# Designing a minibinder against a MarR-type protein

The surface this binder covers is mostly helical, with aromatic and aliphatic side chains lying among charged ones and short loops. It belongs to an HTH marR-type domain-containing protein from Mycobacteriales, and the binder is a 64-residue chain with three helices.

Target sequence: MSEDHEPWQSPVHRDLVAELLRMSRRKGLLPPSVGLEKSAFAILWVLSDGRPRTLRQLTEELELEQSTVNRQVNAAIKHGYLERFEVEDSLSKLIRPTDAGREAFRRDGLLRAERLEQVFADLAPGSPEALLHELRAFNDAYERTQDRHGAGQRDSKSDQRFKRGMV

Starting binder: MSASDLGRFLTELFRELLRLTEEDDEGMTEEERRRKQEEIREIRKILAVFFFPDFDNLDAFASA

Here is the predicted structure of the unmutated complex.
């Protein structure tokens, strides 16, 4: 990958990559002193359909290791956001928000929505529509390319197909 | 939908999620309860795209 030593070298390609990385690395809109910790918000998010979960169910939905989710649940319980309770004939306890957890989730979510409104309000008129059009065009072209090479090529792994040299 | 409409829409959607979740299921039929959960699921799909800004594990949060 060449470095951008001169203004004329591929500036759009480097700038596009930089912006995509900014999106993937973006921090939340709420500072840590105001918002819920990321792990607490994620658990409360899963529970925001009103259905309690076992530890296993949370682990599956969060797609993390069970020991990690267990520690996150225990921390959220210690902070007063979650509680465990028993259901008849159940060997596993269920986890649900406390009143404090529901209130913290409400406050955090409303602040997130408010801050997103501010982000959108700072955009020039038409910017979201333009972004939508370009994202759609890219996705459509990507899928057409997949279809052309997948359908027209048959799934022949071998022959002299390139492939394995890619990284 | 315009940018300003989208922002206000997100706030309204989050308020609706909270309302549906806090609503008591007492007296609901199984069908009514199923429809409520479907509505919650659709609202959460939209909100997840915006509430998890680093796209970390977005499919999990949108599909729950």

All structures and binding changes here are computer predictions, with nothing measured. Each variant is made from, and compared with, the template, meaning the best design so far. Substitutions are always in the binder, and three-letter names denote target residues unless marked as the binder's.

## The surface around target Trp45

Q: Variant 1 changes threonine 21 to methionine, arginine 44 to lysine and leucine 58 to valine. The threonine hydrogen-bonds to the Ser48 backbone, and the leucine has no lasting target contact. The arginine binds Trp45, Val46 and Ser48 and pairs with Asp49, close to Arg53. What happens?

A: The variant ranks better and becomes the template. The methionine lies against Ser48, Arg102 and Phe105. The lysine keeps hydrogen bonds to Trp45 and Ser48, giving up both the salt bridge and the approach to Arg53. Added packing and less charge repulsion may both contribute.

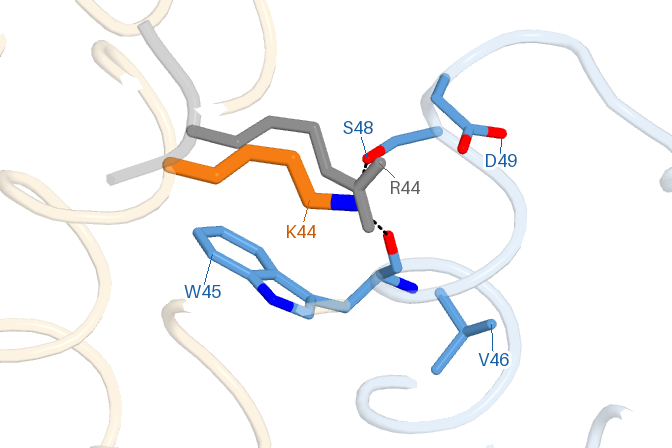
Arginine 44 to lysine beside target Trp45, Val46, Ser48 and Asp49, with the old side chain gray, the new one orange and target residues blue. Here and below, any dashes link polar atoms that lie close in one sampled model; the text counts only contacts that most of the models share.

Q: Variant 2 takes leucine 17 to isoleucine, glutamine 37 to asparagine, lysine 44 to asparagine and leucine 47 to valine. In order, the originals touch Phe105, Asp49 and Arg51, Trp45 and Ser48, and Trp45 again. How do these close relatives and shorter side chains fare?

A: They rank far worse, and no reliable complex emerges. Shorter side chains may fall short of their partners, while isoleucine and valine suit helices less well than leucine.

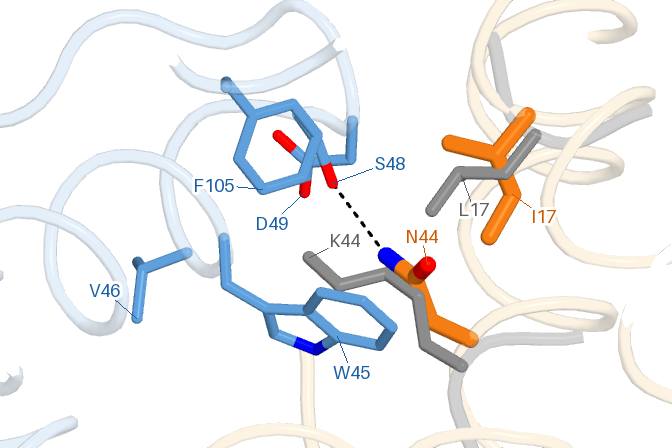
Lysine 44 to asparagine and leucine 17 to isoleucine, with target Trp45, Ser48 and Phe105.

Q: Variant 3 changes methionine 1 to phenylalanine and phenylalanine 51 to lysine. The methionine's backbone bonds to Glu129, while the ring sits among Phe41, Trp45, Gly109, Arg112, Ala113 and Leu116. What follows?

A: Predicted affinity falls sharply, and the binder cannot be placed with confidence. The lysine is the likelier cause, since it would bring positive charge into a largely hydrophobic pocket beside Arg112.

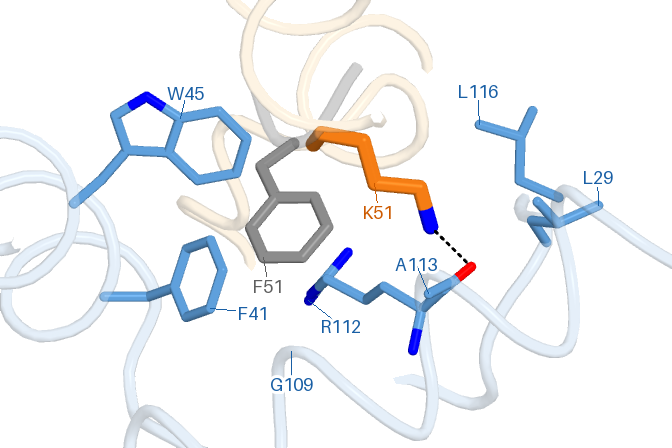
Phenylalanine 51 to lysine among target Phe41, Trp45, Arg112 and Leu116.

Q: Variant 4 returns methionine 21 to threonine and lysine 44 to arginine, adding phenylalanine 55 to aspartate and serine 63 to alanine. The methionine covers Phe105, the lysine bonds to Trp45 and Ser48, the phenylalanine meets Met23 and Ser24, and the serine is free. How does it rank?

A: It ranks far worse. The threonine keeps only a bond to Ser48, the arginine regains Asp49 but again nears Arg53, and the aspartate merely grazes Lys38. Lost hydrophobic contact and renewed repulsion are plausible costs.

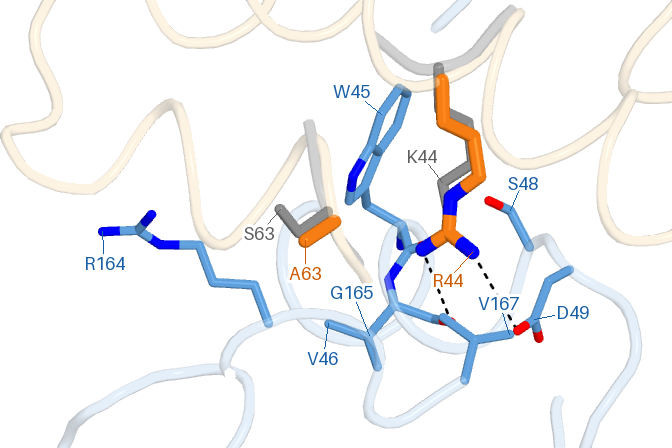
Lysine 44 to arginine and serine 63 to alanine, with target Trp45, Asp49 and Arg164.

## Hydrophobic patches and the binder's aromatic loop

Q: Variant 5 changes arginine 8 to methionine and leucine 47 to phenylalanine. The arginine just brushes Glu117, and the leucine rests on Trp45. What does the exchange do?

A: Predicted affinity falls. The methionine stays peripheral, while the ring contacts Ala113 and Leu116 instead of Trp45. Binder Ala3 and Leu6 lose Phe120, suggesting that the added bulk shifts helix 1.

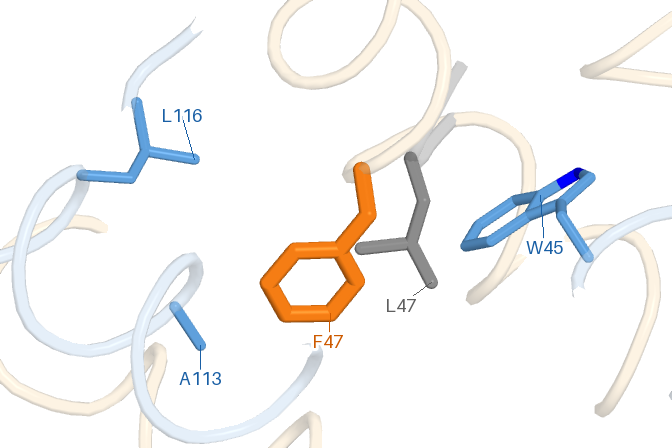
Leucine 47 to phenylalanine near target Trp45, Ala113 and Leu116.

Q: Variant 6 takes phenylalanine 55 to leucine and serine 63 to methionine. The ring touches Met23 and Ser24, and the serine stays clear of the target. Does the ranking move?

A: It is essentially unchanged, and the template stays. The leucine still reaches Met23 and the methionine finds no partner, so position 55 seems able to manage without an aromatic ring.

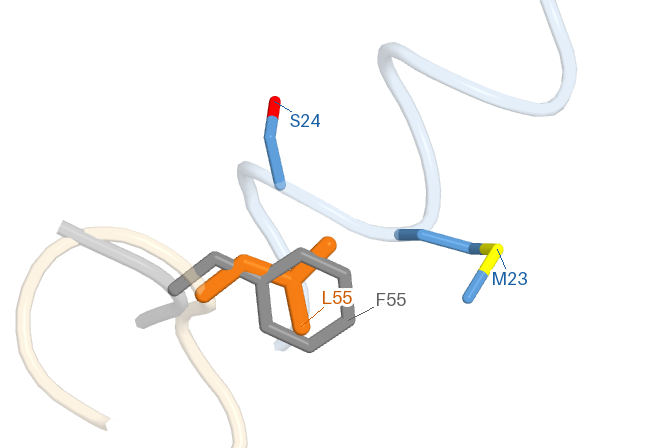
Phenylalanine 55 to leucine beside target Met23 and Ser24.

Q: Variant 7 changes leucine 18 to glutamate and isoleucine 40 to aspartate. The leucine lies against Phe105 and Arg106, the isoleucine against Asp49. How are the acids received?

A: The variant ranks far worse, with no dependable binding arrangement. Although Arg106 is nearby, the glutamate would put charge against Phe105, and the aspartate would face another acid. Either could be responsible.

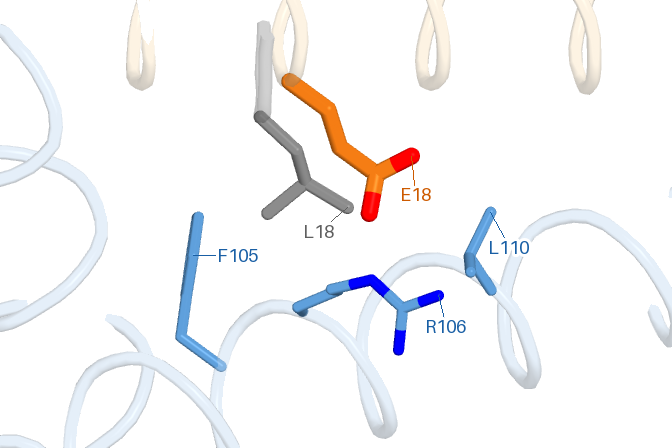
Leucine 18 to glutamate near target Phe105, Arg106 and Leu110.

Q: Variant 8 takes lysine 45 to arginine and phenylalanine 61 to tyrosine. The lysine makes no lasting contact, while the ring on helix 3 touches Ala42, Trp45 and Leu62. What is the result?

A: Predicted affinity rises, making this the template. The tyrosine keeps Ala42 and Trp45, and the arginine remains unengaged. Elsewhere, binder Asp56 pairs with Lys38, binder Thr11 bonds to Glu117 and binder Lys44 bonds to the Val46 backbone. The gain may be indirect, since the substituted residues' contacts do not explain it.

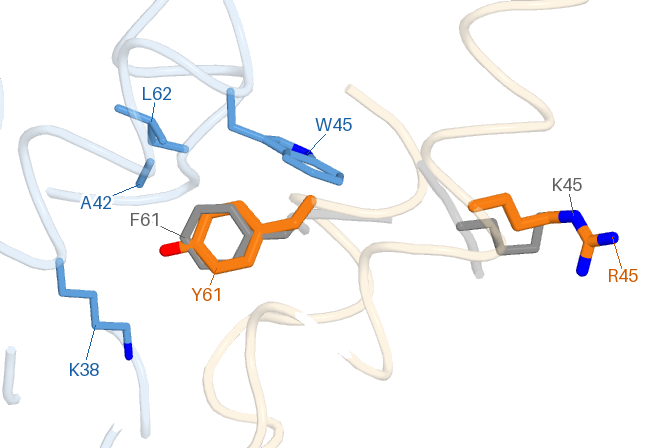
Phenylalanine 61 to tyrosine and lysine 45 to arginine, with target Lys38, Ala42, Trp45 and Leu62.

Q: Variant 9 changes phenylalanine 14 to leucine, phenylalanine 51 to glutamine and proline 53 to leucine. The first ring spans Phe105, Arg106, Gly109 and Leu110, the second fills the pocket by Phe41 and Trp45, and the proline meets Arg26. Where does this leave the design?

A: It ranks far worse, and its position on the target is uncertain. Removing both rings probably takes away much of the hydrophobic core of the interface, though the proline may matter too.

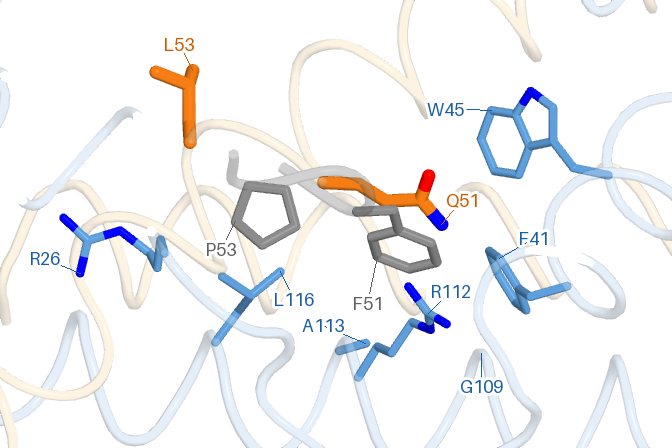
Phenylalanine 51 to glutamine and proline 53 to leucine, overlaid on the template's pose, with target Arg26, Phe41 and Trp45.

## The charged rim and the loop beside it

Q: Variant 10 takes serine 4 to glutamate, glutamate 22 to aspartate, glutamate 26 to serine and valine 49 to proline. None of the originals holds a contact with the target. What changes?

A: The variant ranks better and is carried forward. The aspartate forms a salt bridge with Arg102, the new glutamate skims Ala121, and the other two remain unengaged. The charge pair is the most visible explanation, although the proline could also reshape the end of helix 2.

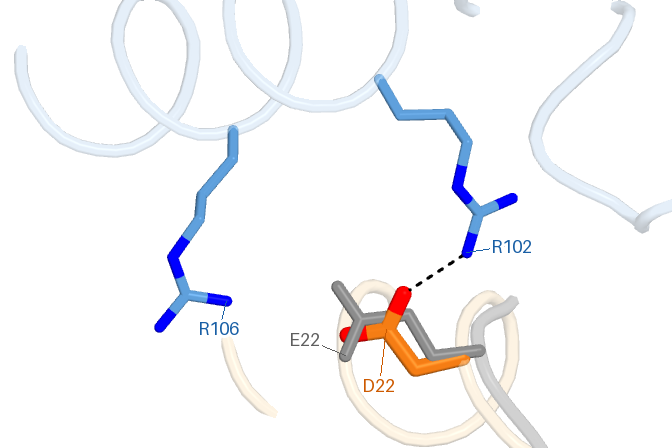
Glutamate 22 to aspartate near target Arg102 and Arg106.

Q: Variant 11 changes lysine 44 to arginine, proline 53 to alanine and aspartate 56 to glutamate. The lysine bonds to Trp45, Val46 and Ser48, the proline touches Arg26, and the aspartate pairs with Lys38. How does this set perform?

A: Predicted affinity falls steeply. The arginine adds a salt bridge to Asp49 but once more approaches Arg53. The alanine scarcely reaches Arg26, and the glutamate loses Lys38. Repulsion and a loosened loop may together outweigh the new pairing.

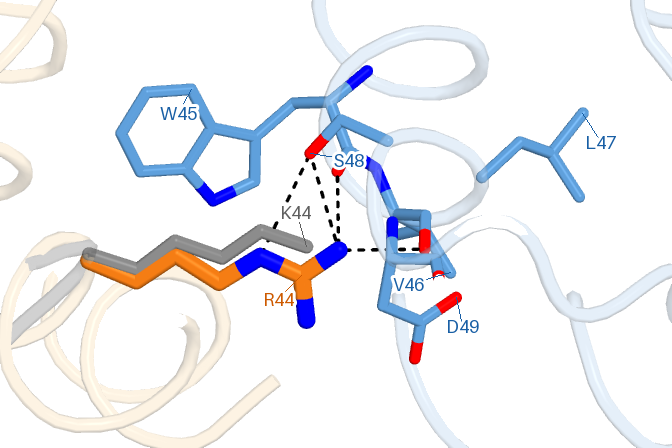
Lysine 44 to arginine with target Trp45, Val46, Ser48 and Asp49.

Q: Variant 12 takes phenylalanine 50 to methionine, aspartate 54 to phenylalanine, aspartate 56 to proline and alanine 64 to isoleucine. The ring covers Leu116 and Phe120, both aspartates pair with Lys38, and the alanine touches Val46. What comes of it?

A: It ranks far worse. The methionine keeps the ring's partners and the new phenylalanine finds Met23, but the proline and isoleucine engage nothing. Leaving Lys38 without its acidic partners is a likely cost.

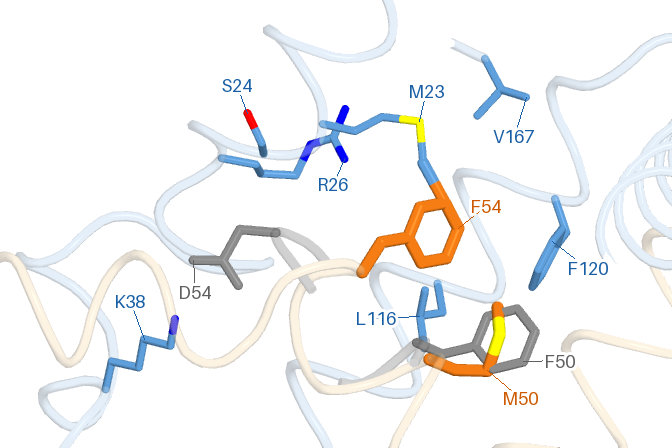
Phenylalanine 50 to methionine and aspartate 54 to phenylalanine, with target Met23, Lys38, Leu116 and Phe120.

Q: Variant 13 changes alanine 48 to valine, phenylalanine 52 to valine and alanine 60 to serine. The first alanine grazes Trp45, the ring meets Phe41, Ala42 and Trp45, and the second alanine touches Leu62 and Glu63. How does the interface respond?

A: There is a large fall in predicted affinity. Binder Val48 settles against Trp45, but binder Val52 loses the target and the serine makes only glancing contact. Valine is probably too short to fill the ring's space.

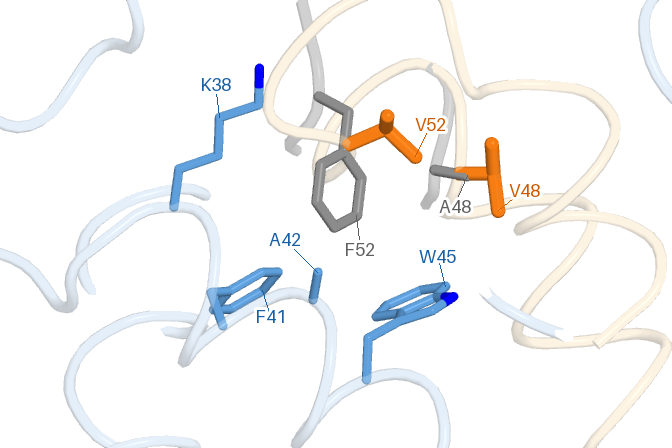
Phenylalanine 52 to valine and alanine 48 to valine, with target Phe41, Ala42 and Trp45.

## The flanking helices and the central pocket

Q: Variant 14 takes methionine 21 to arginine, arginine 33 to lysine, proline 53 to alanine and serine 63 to alanine. The methionine touches Ser48, Arg102 and Phe105, the proline touches Arg26, and the others are free. What is the effect?

A: The variant ranks worse. The new arginine bonds to the Arg102 backbone but loses Phe105 and sets like charges side by side, probably a poor trade. The grip on Arg26 also loosens.

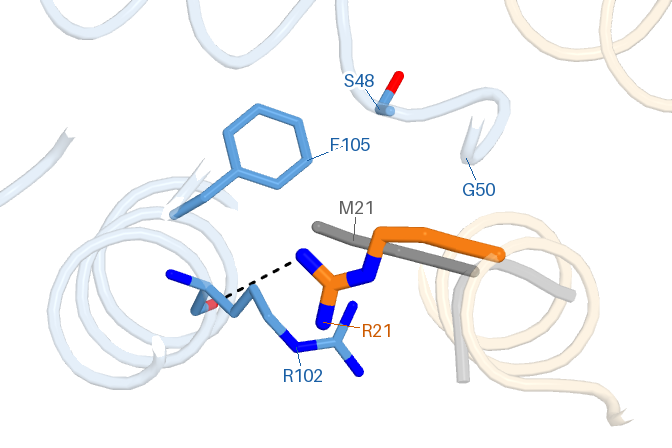
Methionine 21 to arginine beside target Ser48, Arg102 and Phe105.

Q: Variant 15 changes threonine 11 to methionine, tyrosine 61 to tryptophan and alanine 64 to tyrosine. The threonine touches Ala113 and bonds to Glu117, the tyrosine meets Ala42, Trp45 and Leu62, and the alanine meets Val46. How do larger side chains fare?

A: Predicted affinity falls. The methionine spreads over Ala113, Glu114 and Glu117 without the hydrogen bond, the tryptophan loses Trp45, and the new tyrosine finds no partner. The extra bulk may unseat helix 3.

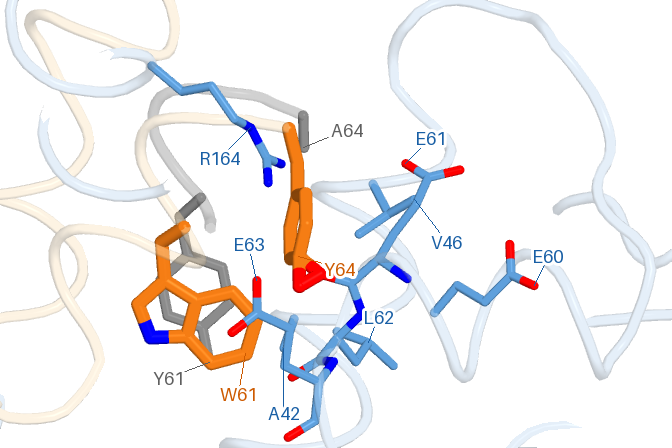
Tyrosine 61 to tryptophan and alanine 64 to tyrosine, with target Ala42, Val46 and Leu62.

Q: Variant 16 takes phenylalanine 50 to methionine and alanine 64 to glutamine. These rest on Leu116 and Phe120, and on Val46, respectively. Where does the pair rank?

A: It ranks worse. The methionine retains both partners, and the glutamine trades Val46 for a hydrogen bond to Arg53, while binder Asp56 loses Lys38. A flexible chain may cover Phe120 less well than a ring, but the cause is not isolated.

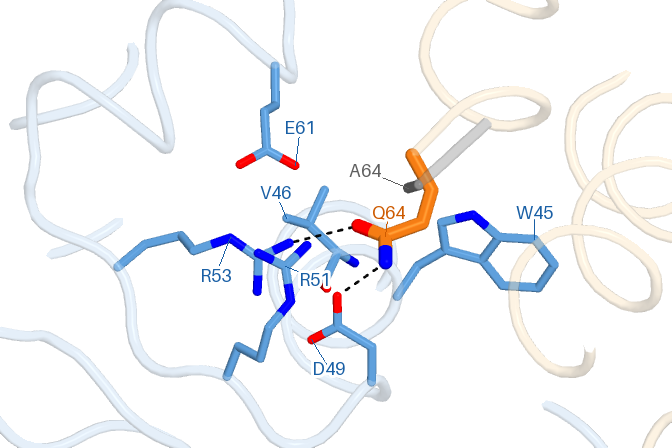
Alanine 64 to glutamine near target Val46, Arg53 and Glu61.

Q: Variant 17 changes threonine 11 to valine, methionine 21 to phenylalanine, glutamine 37 to proline and isoleucine 46 to valine. The threonine bonds to Glu117, the methionine covers Ser48, Arg102 and Phe105, the glutamine engages Asp49 and Arg51, and the isoleucine is free. What results?

A: Predicted affinity falls a long way. The phenylalanine keeps the methionine's partners, but binder Val11 cannot bond to Glu117 and the proline loses the target. Proline in the body of helix 2 may also distort it.

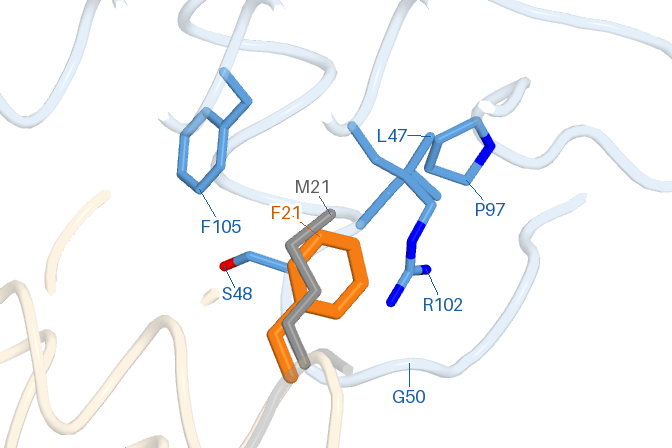
Methionine 21 to phenylalanine with target Ser48, Arg102 and Phe105.

Q: Variant 18 takes glutamate 4 to phenylalanine, methionine 21 to arginine, isoleucine 40 to alanine and alanine 64 to valine. The originals graze Ala121, cover Phe105, lean on Asp49 and touch Val46, in that order. How does it compare?

A: It ranks worse. The arginine loses Phe105 and lies near both Arg102 and Arg106, so repulsion is again a suspect. The alanine hardly reaches Asp49 and the phenylalanine is unengaged, though the valine adds Glu61.

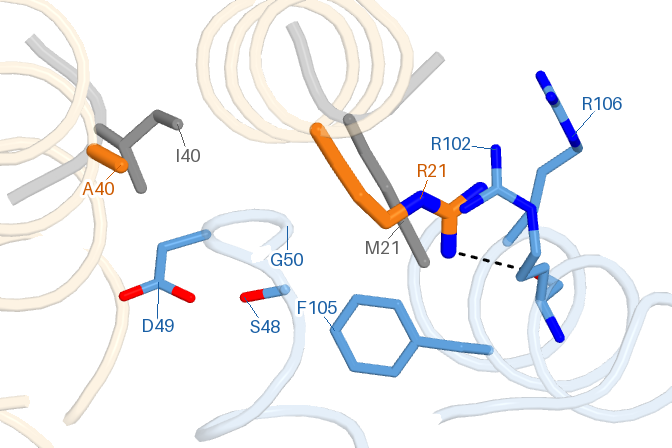
Methionine 21 to arginine and isoleucine 40 to alanine, with target Asp49, Arg102, Phe105 and Arg106.

Q: Variant 19 changes arginine 15 to methionine, phenylalanine 50 to alanine, phenylalanine 51 to glutamine and tyrosine 61 to phenylalanine. The arginine touches Leu110, the adjacent rings cover Phe120 and the pocket by Phe41, and the tyrosine meets Trp45. What happens to the ranking?

A: The variant ranks far worse. Positions 15 and 61 keep their partners, but the alanine loses Phe120. The glutamine bonds to the Gly109 backbone while losing Ala113 and Leu116, and that bond probably cannot repay the lost hydrophobic packing.

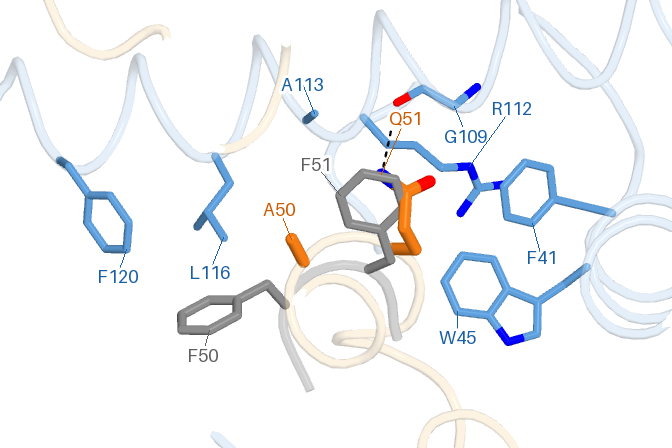
Phenylalanine 51 to glutamine and phenylalanine 50 to alanine, with target Phe41, Trp45, Leu116 and Phe120.

## The whole interface

The best design is variant 10, which also carries the substitutions of variants 1 and 8. It ranks far better than the starting binder, and its interface is predicted with confidence.

Final binder: MSAEDLGRFLTELFRELLRLMDEDDSGMTEEERRRKQEEIREIKRILAPFFFPDFDNVDAYASA

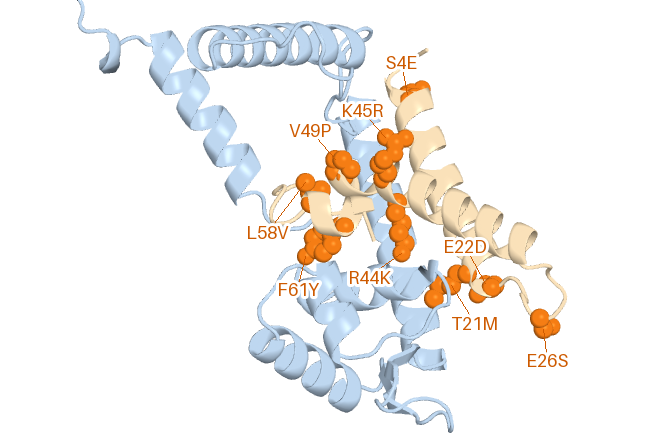
The final complex, with the target pale blue, the binder pale orange and side chains that differ from the start as orange spheres.

Because the substitutions come in groups, any preference at a single position is an inference. The predictions favor an aromatic core, with binder Phe50, Phe51 and Phe52 covering target Phe41, Trp45, Leu116 and Phe120, and binder Leu47 and Tyr61 also against Trp45. Along helix 1, they favor hydrophobic binder Phe14, Leu18 and Met21 over target Phe105. Binder position 55 appears to accept either phenylalanine or leucine against Met23.

Around that core, the favored design sets binder Asp22 against target Arg102, binder Asp54 and Asp56 against Lys38, binder Thr11 against Glu117 and binder Gln37 against the Asp49 backbone. Binder Lys44 supplies hydrogen bonds to target Trp45, Val46 and Ser48.

The predictions disfavor polar or charged side chains at binder position 51, smaller replacements for the core rings, acids at 18 and 40, and extra bulk at 47 or in place of binder Tyr61. They also weigh against arginine at binder positions 21 and 44, where it faces the target's own arginines.